# Side-chain replacements in a minibinder against a Dermacoccus Knr4/Smi1-like protein

The target was a Knr4/Smi1-like domain-containing protein from Dermacoccus.

Target sequence: MSFTEYFSPDRFDSPATEDDLTHAEEKLGVTFPDDLRAFWLTTATYNGNVHMANGTDGPYLRVLHPSSVTKTGDIVVFGRGEDWDFGVVPGHPTRWVDVERDSGEELSELGATFVGFLESLRNEHAEQDDLFA

Starting binder sequence: SKRRQLLLERIAEIIEKIEENPGDPGKIAAAQAQQSPSGPKIPVNPNKPLSPEYLALLRRIRAEIEAGRIDLSDPADYAWLKSAFAELRDLAAQ

The two are predicted to dock like this:
């Protein structure tokens, strides 16, 4: 499943290089999921809204440059939302999570893939819209 | 989940601020827009005073959240909260 429908390409930066990714992986002692790597090879960062299926703006998402990614315990913190951060936990399956900014504590599990994570963000935003409709 | 709980806490905090400062509804509307551009906004009519019924419902919503009686994954609780916000919107419009 392609991630491109979730993003505004005019918000894309220059692609990260394979060396950027390898350096970050070596620094952190992890292997990034293939789908996150594919995103970074399209754009080194992102700072904008996730698009909803109906074409409207969805939740805020900042994807960090690979060189700025950190690790808290087993959680590789790759992104930021309006209220909390986003991470990925290596494993089988890989787990995509949100985290509390100050503590790094896992708040909930969002999906098993990058697109699954993006769909979770869409679904939570749609729930908020429905609640206040 | 902790995400849903944090959303409820944020809603209760916004309501608490409205209850403590029921002043100019226009200032309340502007403050919500400035504070969280993409976040939840409590229904308020910037051109009309906050009625006693509106304030009473705000207090009830906050009390239910703070007592831990709202679980957004429970369909009945979700429906109750959604209905309460729809009523707030109707009261704000009157």

All structures and binding effects described here were computed, and however plausible, none was measured.

## Trial 1: I42T

Binder Ile42, in a loop, only grazed target Phe132. I42T was predicted to leave binding about the same, and the starting design remained the parent sequence. Thr42 made no steady contact, and small gains and losses elsewhere may have offset each other. The isoleucine probably contributed little.

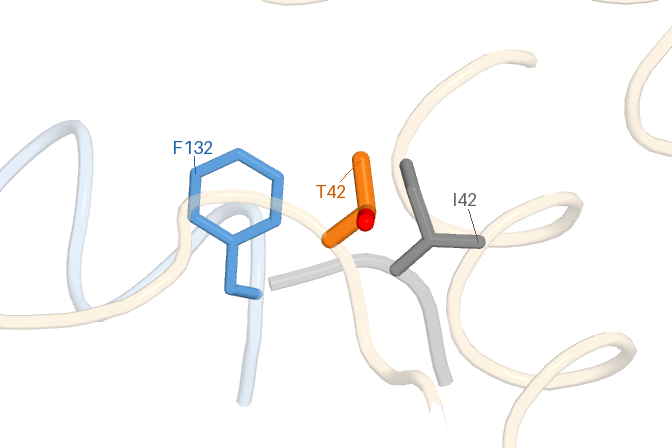
I42T beside target Phe132, with the old side chain in gray, the new one in orange and target residues in blue. In every panel, a dashed line is a polar contact in that particular model; the text follows the consensus of the predictions, so the two can differ.

## Trial 2: R3H/Y78R

Binder Arg3, in helix 1, lay against target Trp84 and formed a salt bridge with Glu124. Binder Tyr78, in helix 4, touched target Glu127 and Leu131 and hydrogen-bonded to Asp130 and the Glu127 backbone.

The R3H/Y78R variant was predicted to perform worse than the parent sequence and was dropped. His3 touched Trp84, Glu124 and Gln128 without a salt bridge, while Arg78 kept only Leu131. The binder shifted, and its Arg4 lost a salt bridge to Glu127. Lost polar pairings were a likely cause, but neither replacement could be blamed individually.

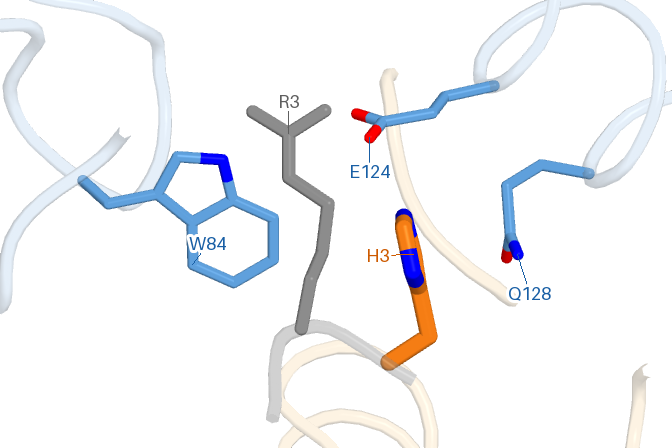
R3H with target Trp84, Glu124 and Gln128, the old binder superimposed on the new pose.

## Trial 3: K82I

Binder Lys82, in helix 4, rested against target Asp130 and Leu131 and formed a salt bridge with Asp130. The predicted effect of K82I on binding was unfavorable, so lysine stayed. Ile82 touched both residues but could not pair with the aspartate, and binder Tyr78 and Phe85 lost contact with Leu131. Hydrophobic bulk apparently could not substitute for the charge.

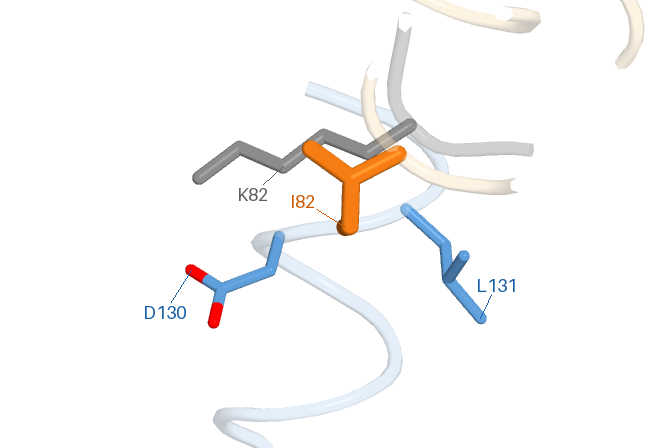
K82I with target Asp130 and Leu131.

## Trial 4: R89K

Binder Arg89, in helix 4, hydrogen-bonded to the backbone of target Phe132 and Ala133. R89K made no appreciable difference to predicted binding and was not adopted. Lys89 kept only the Ala133 bond, suggesting that either long, positive side chain could serve this end of the target.

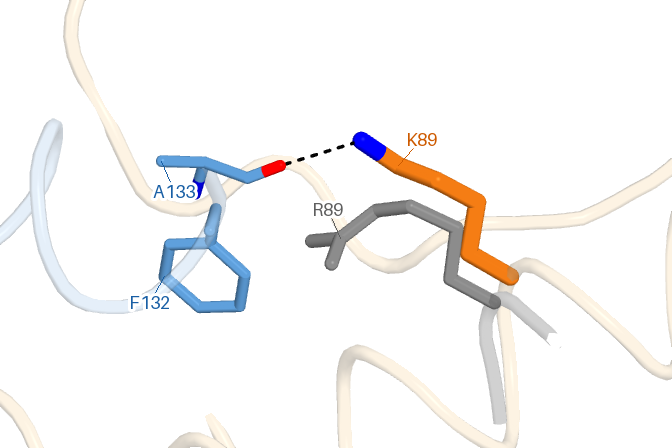
R89K with target Phe132 and Ala133.

## Trial 5: K2T/K41V

Binder Lys2, in helix 1, formed a salt bridge with target Glu105 and touched Leu107, while binder Lys41, in the loop, brushed target Phe132. In the prediction, K2T/K41V performed on par with the parent sequence, which was retained. Thr2 still touched Leu107 and hydrogen-bonded to its backbone, and Val41 remained marginal. The Glu105 salt bridge thus appeared replaceable.

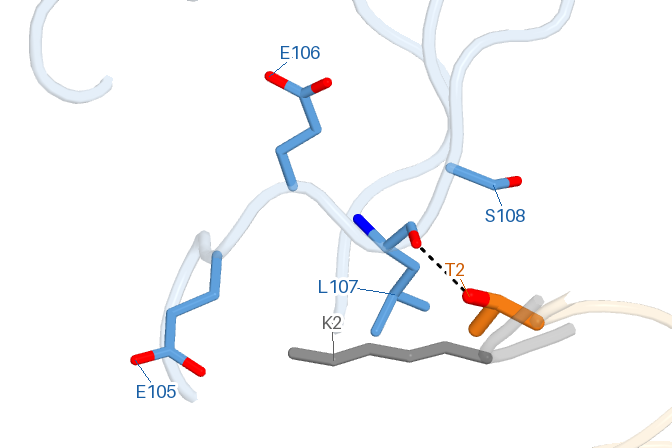
K2T with target Glu105, Glu106, Leu107 and Ser108.

## Trial 6: Y78H

Binder Tyr78, which contacted target Glu127, Asp130 and Leu131, was this time replaced alone. The computed effect of Y78H on binding was favorable, and the variant became the parent sequence. His78 gave up Glu127 but kept the Asp130 hydrogen bond and the Leu131 contact, and binder Leu72 now reached Leu131 too. The smaller ring may have let the binder close more snugly around that leucine.

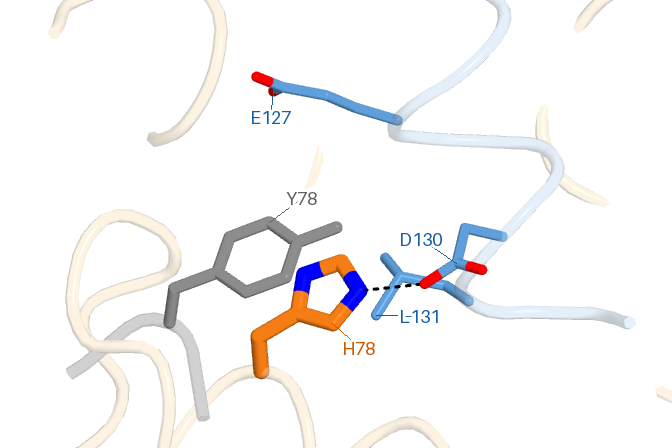
Y78H with target Glu127, Asp130 and Leu131.

## Trial 7: R3L/R89P

In the new parent sequence, binder Arg3 touched target Trp84 and Leu110 and formed salt bridges with Asp98 and Glu124. Binder Arg89 still bonded to the backbone of target Phe132 and Ala133.

R3L/R89P was predicted to make binding much weaker and was discarded. The binder could not be placed reliably, so its contacts were unknown. Leucine cannot form salt bridges, and proline both lacks a hydrogen-bond donor and tends to disrupt helices. Either could have been responsible.

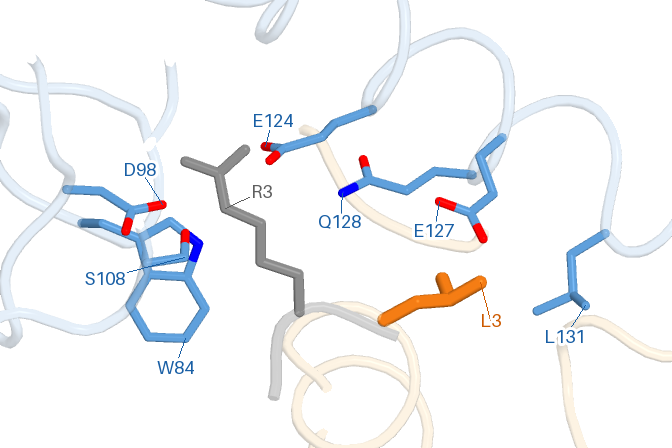
R3L with target residues including Trp84, Asp98 and Glu124.

## Trial 8: R3N/K82R

Binder Arg3 paired with target Asp98 and Glu124, and binder Lys82 with target Asp130. The R3N/K82R variant was predicted to perform far worse than the parent sequence and was rejected. Its placement was uncertain. Because Arg82 preserved a positive charge, suspicion fell on the short, neutral Asn3, although the replacements were not tested separately.

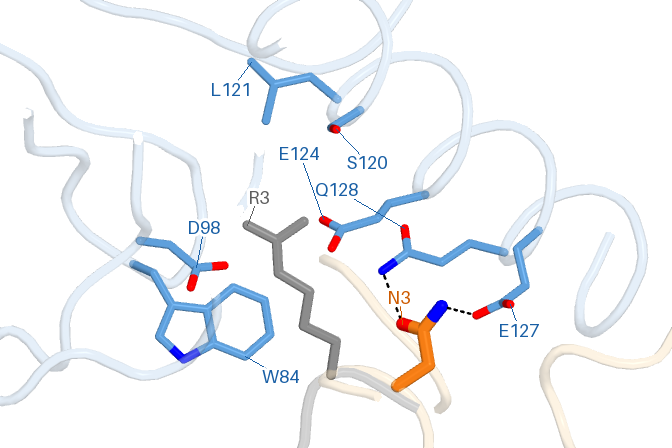
R3N with target residues including Trp84, Asp98 and Glu124.

## Trial 9: L7F

Binder Leu7, in helix 1, sat against target Gln128. The modelled effect of L7F on binding was strongly unfavorable, and leucine was kept. No dependable binding geometry emerged. A rigid aromatic ring may have been too large for the space beside the target helix that carries Gln128.

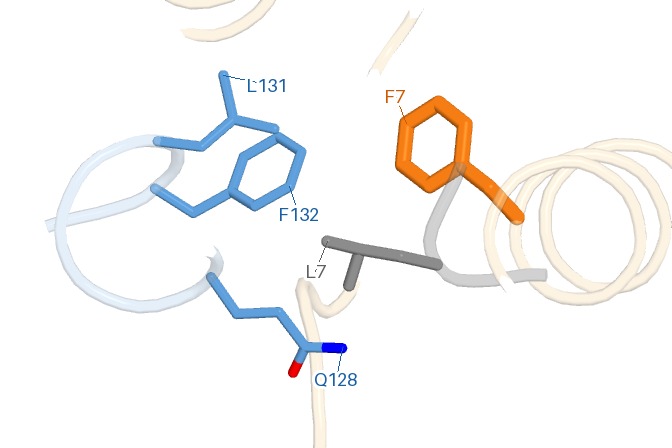
L7F with target Gln128, Leu131 and Phe132.

## Trial 10: G39E

Binder Gly39, in the loop, hydrogen-bonded through its backbone to target Gln128. G39E left predicted binding essentially unchanged and was not carried forward. Glu39 only skimmed Gln128, and the binder lost its Ser36 bond to target Glu82 and its Ile42 contact with target Phe132. The contacts did not explain why these losses were tolerated.

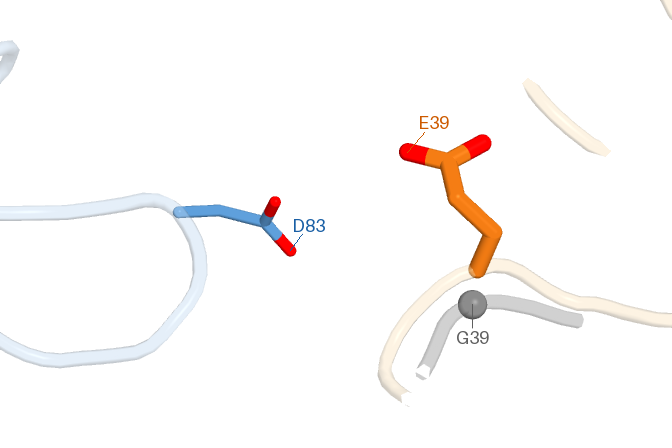
G39E with target Asp83, the old binder superimposed on the new pose.

## Trial 11: L81Q

Binder Leu81, in helix 4, pressed against target Leu131. The L81Q variant fared far worse than the parent sequence in the prediction and was set aside. The complex could not be modelled with confidence. Glutamine probably brought a polar amide into a hydrophobic cluster, where it would shed water without finding a hydrogen-bond partner.

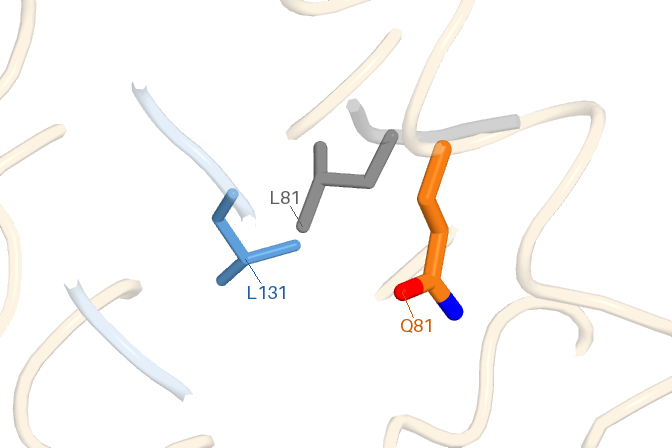
L81Q with target Leu131, the variant superimposed on the earlier design's pose.

## Trial 12: L72V

Binder Leu72, in a loop, also touched target Leu131. The predicted effect of L72V on binding was highly unfavorable, and the parent sequence stood. The variant had no reliable position on the target. Valine is hydrophobic but shorter and branched near the backbone, so it may have failed to reach Leu131 or to support the binder's own packing.

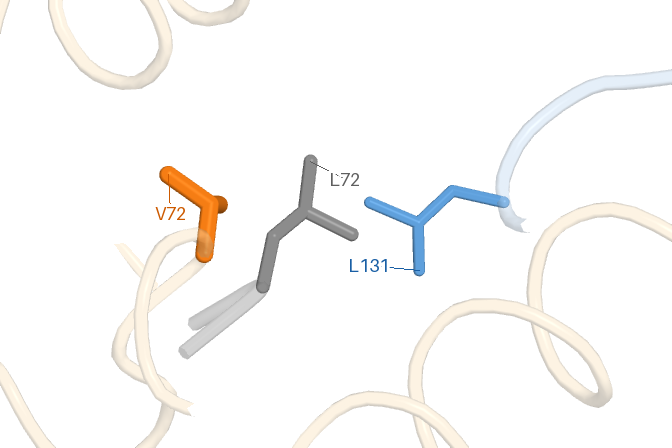
L72V with target Leu131.

## Trial 13: L7F/R10M

In helix 1, binder Leu7 touched target Gln128, and binder Arg10 lay against target Asp83 in a salt bridge. L7F/R10M was expected from the model to weaken binding greatly and was discarded. No trustworthy arrangement was found. Methionine removed the charge facing Asp83, but L7F alone had done similar damage, so the cost of R10M could not be judged.

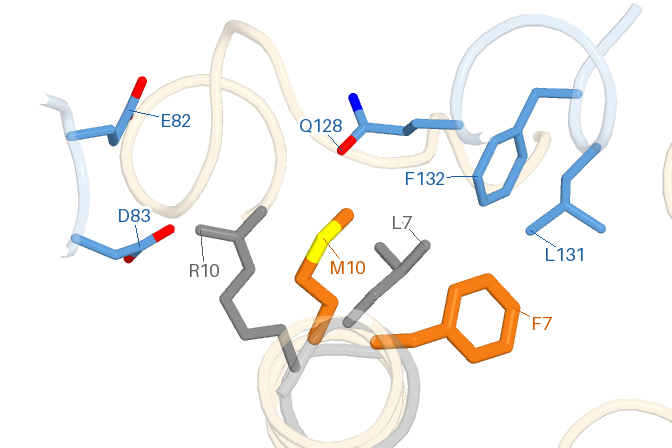
L7F/R10M with target Glu82, Asp83, Gln128, Leu131 and Phe132, the variant superimposed on the earlier design's pose.

## Trial 14: R10K

Binder Arg10, the partner of target Asp83, was next replaced alone. The R10K variant was predicted to outperform the parent sequence and took its place, carrying Y78H with it. Lys10 kept the salt bridge without otherwise resting on Asp83. Its slimmer tip may have fitted more easily, but the contacts alone did not account for the gain.

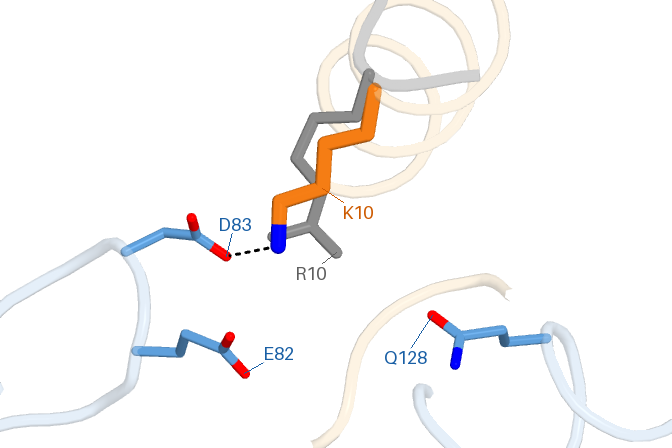
R10K with target Glu82, Asp83 and Gln128.

## Trial 15: K2F/P37I

Binder Lys2 by now touched only target Leu107, and binder Pro37, in the loop, made glancing contact with target Glu82. The computed effect of K2F/P37I on binding was favorable, and both replacements joined the parent sequence.

Phe2 lay against target Trp84, Leu107 and Ser108. Ile37 touched target Tyr60 and hydrogen-bonded through its backbone to Glu82. Binder Ser38 gained a bond to the Tyr60 backbone, while binder Ile42 left Phe132. Both new side chains covered nonpolar surface, and removing proline freed a backbone amide. Either replacement, or both, could have produced the gain.

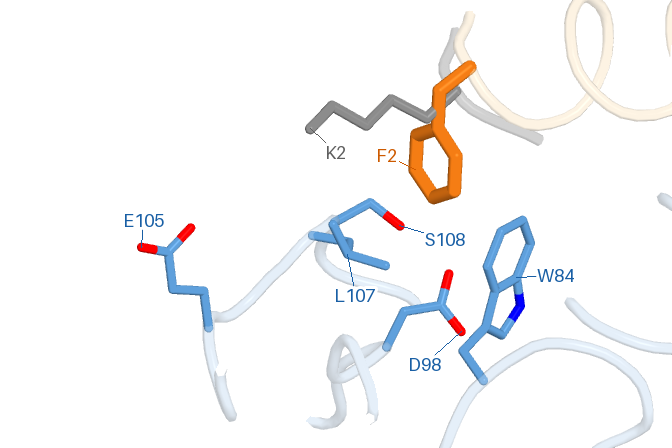
K2F with target Trp84, Asp98, Glu105, Leu107 and Ser108.

## Trial 16: L7F

Binder Leu7 still contacted target Gln128 when L7F was applied to the updated parent sequence. The replacement was predicted to make binding much weaker and was rejected. The binder again lacked a credible placement, suggesting that the changes at positions 2, 10 and 37 had made no room for the ring.

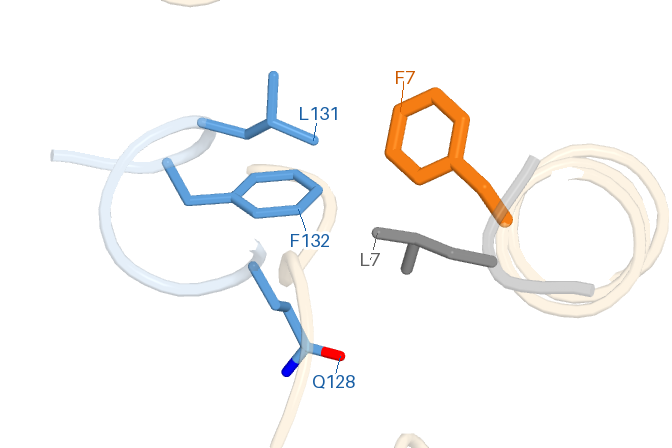
L7F with target Gln128, Leu131 and Phe132, the variant superimposed on the earlier design's pose.

## Trial 17: L6M/L7F

Binder Leu6, in helix 1, touched target Asp83 and Trp84, while the adjacent Leu7 met target Gln128. In the model, L6M/L7F performed far worse than the parent sequence and was dropped. Its position on the target was unresolved. Phe7 was sufficient to explain the result. A flexible methionine next door did not rescue it, and the effect of L6M itself remained unknown.

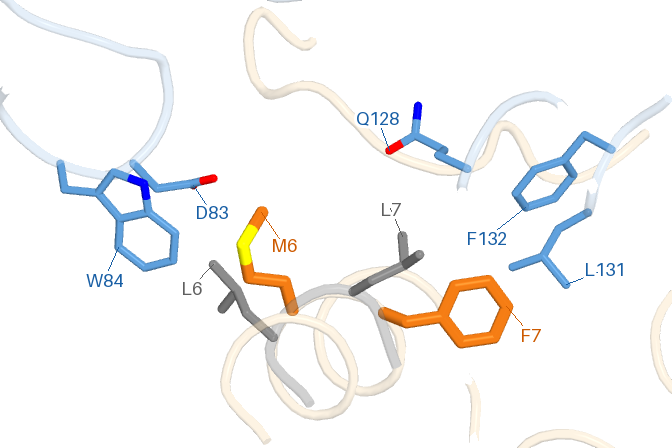
L6M/L7F with target Asp83, Trp84, Gln128, Leu131 and Phe132, the variant superimposed on the earlier design's pose.

## Trial 18: L72M

Binder Leu72 remained in contact with target Leu131. The predicted effect of L72M on binding was negligible, and leucine was retained. Met72 preserved the contact. Taken with the valine result, this suggested that the position needed a hydrophobic side chain with at least leucine's reach.

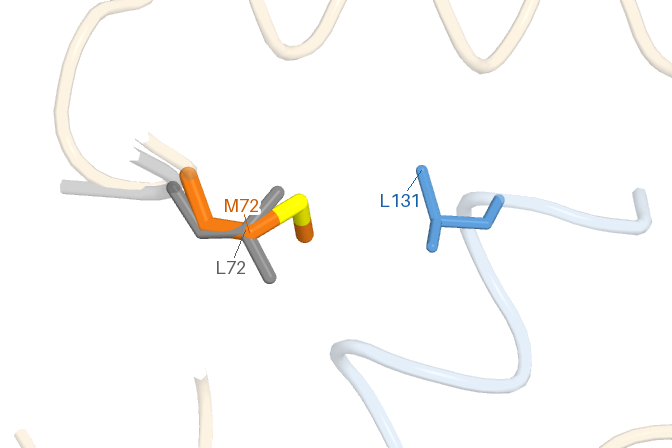
L72M with target Leu131.

## Trial 19: R4S

Binder Arg4, in helix 1, lay along target Glu127 and formed a salt bridge with it. R4S made predicted binding far weaker and was not kept. The variant could not be confidently positioned. Serine has neither the length nor the charge to pair with Glu127, and it favors helices less than arginine, so both the interface and the helix may have suffered.

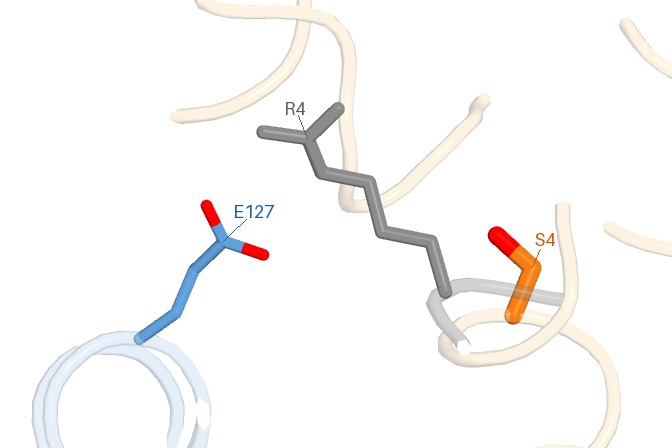
R4S with target Glu127, the variant superimposed on the earlier design's pose.

## Final design

The best design arose in trial 15 and carried K2F/R10K/P37I/Y78H. It was predicted to bind far better than the starting design, and its interface was modelled with confidence.

Final binder sequence: SFRRQLLLEKIAEIIEKIEENPGDPGKIAAAQAQQSISGPKIPVNPNKPLSPEYLALLRRIRAEIEAGRIDLSDPADHAWLKSAFAELRDLAAQ

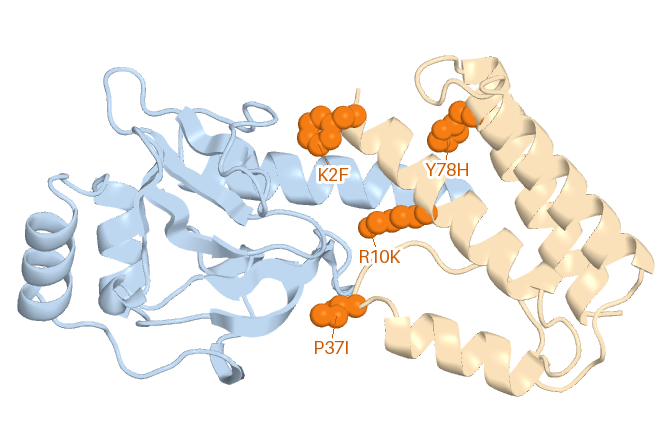
The final complex, with the target in pale blue, the binder in pale orange and the side chains that differ from the start as orange spheres.

## What the target wants from a binder

The predictions favored a hydrophobic cradle around target Leu131 and Phe132. Binder Leu72, His78, Leu81 and Phe85 surrounded Leu131, while Ile11, Pro40, Pro43 and Phe85 met Phe132. Position 72 accepted leucine or methionine, and position 78 did better with histidine than with tyrosine.

They also favored long, positive side chains facing the target's acidic residues: binder Arg4 for Glu127, Lys82 for Asp130, Lys10 for Asp83, and Arg3 for Asp98 and Glu124. The evidence for needing a charge was most direct at positions 4 and 82, since Arg3 was only replaced alongside other residues. Lysine was preferred to arginine at position 10, and either served at position 89.

Binder Phe2 and Ile37, favored as a pair, extended nonpolar contact to target Trp84, Leu107 and Tyr60, with binder Ser36 and Ser38 supplying hydrogen bonds to target Glu82. Loop positions 39, 41 and 42 tolerated the replacements tried.

The predictions argued against phenylalanine in place of binder Leu7, a short valine at position 72, a polar glutamine at position 81, and neutral replacements for Arg4 or Lys82. Every variant lacking Arg3 also had weaker predicted binding.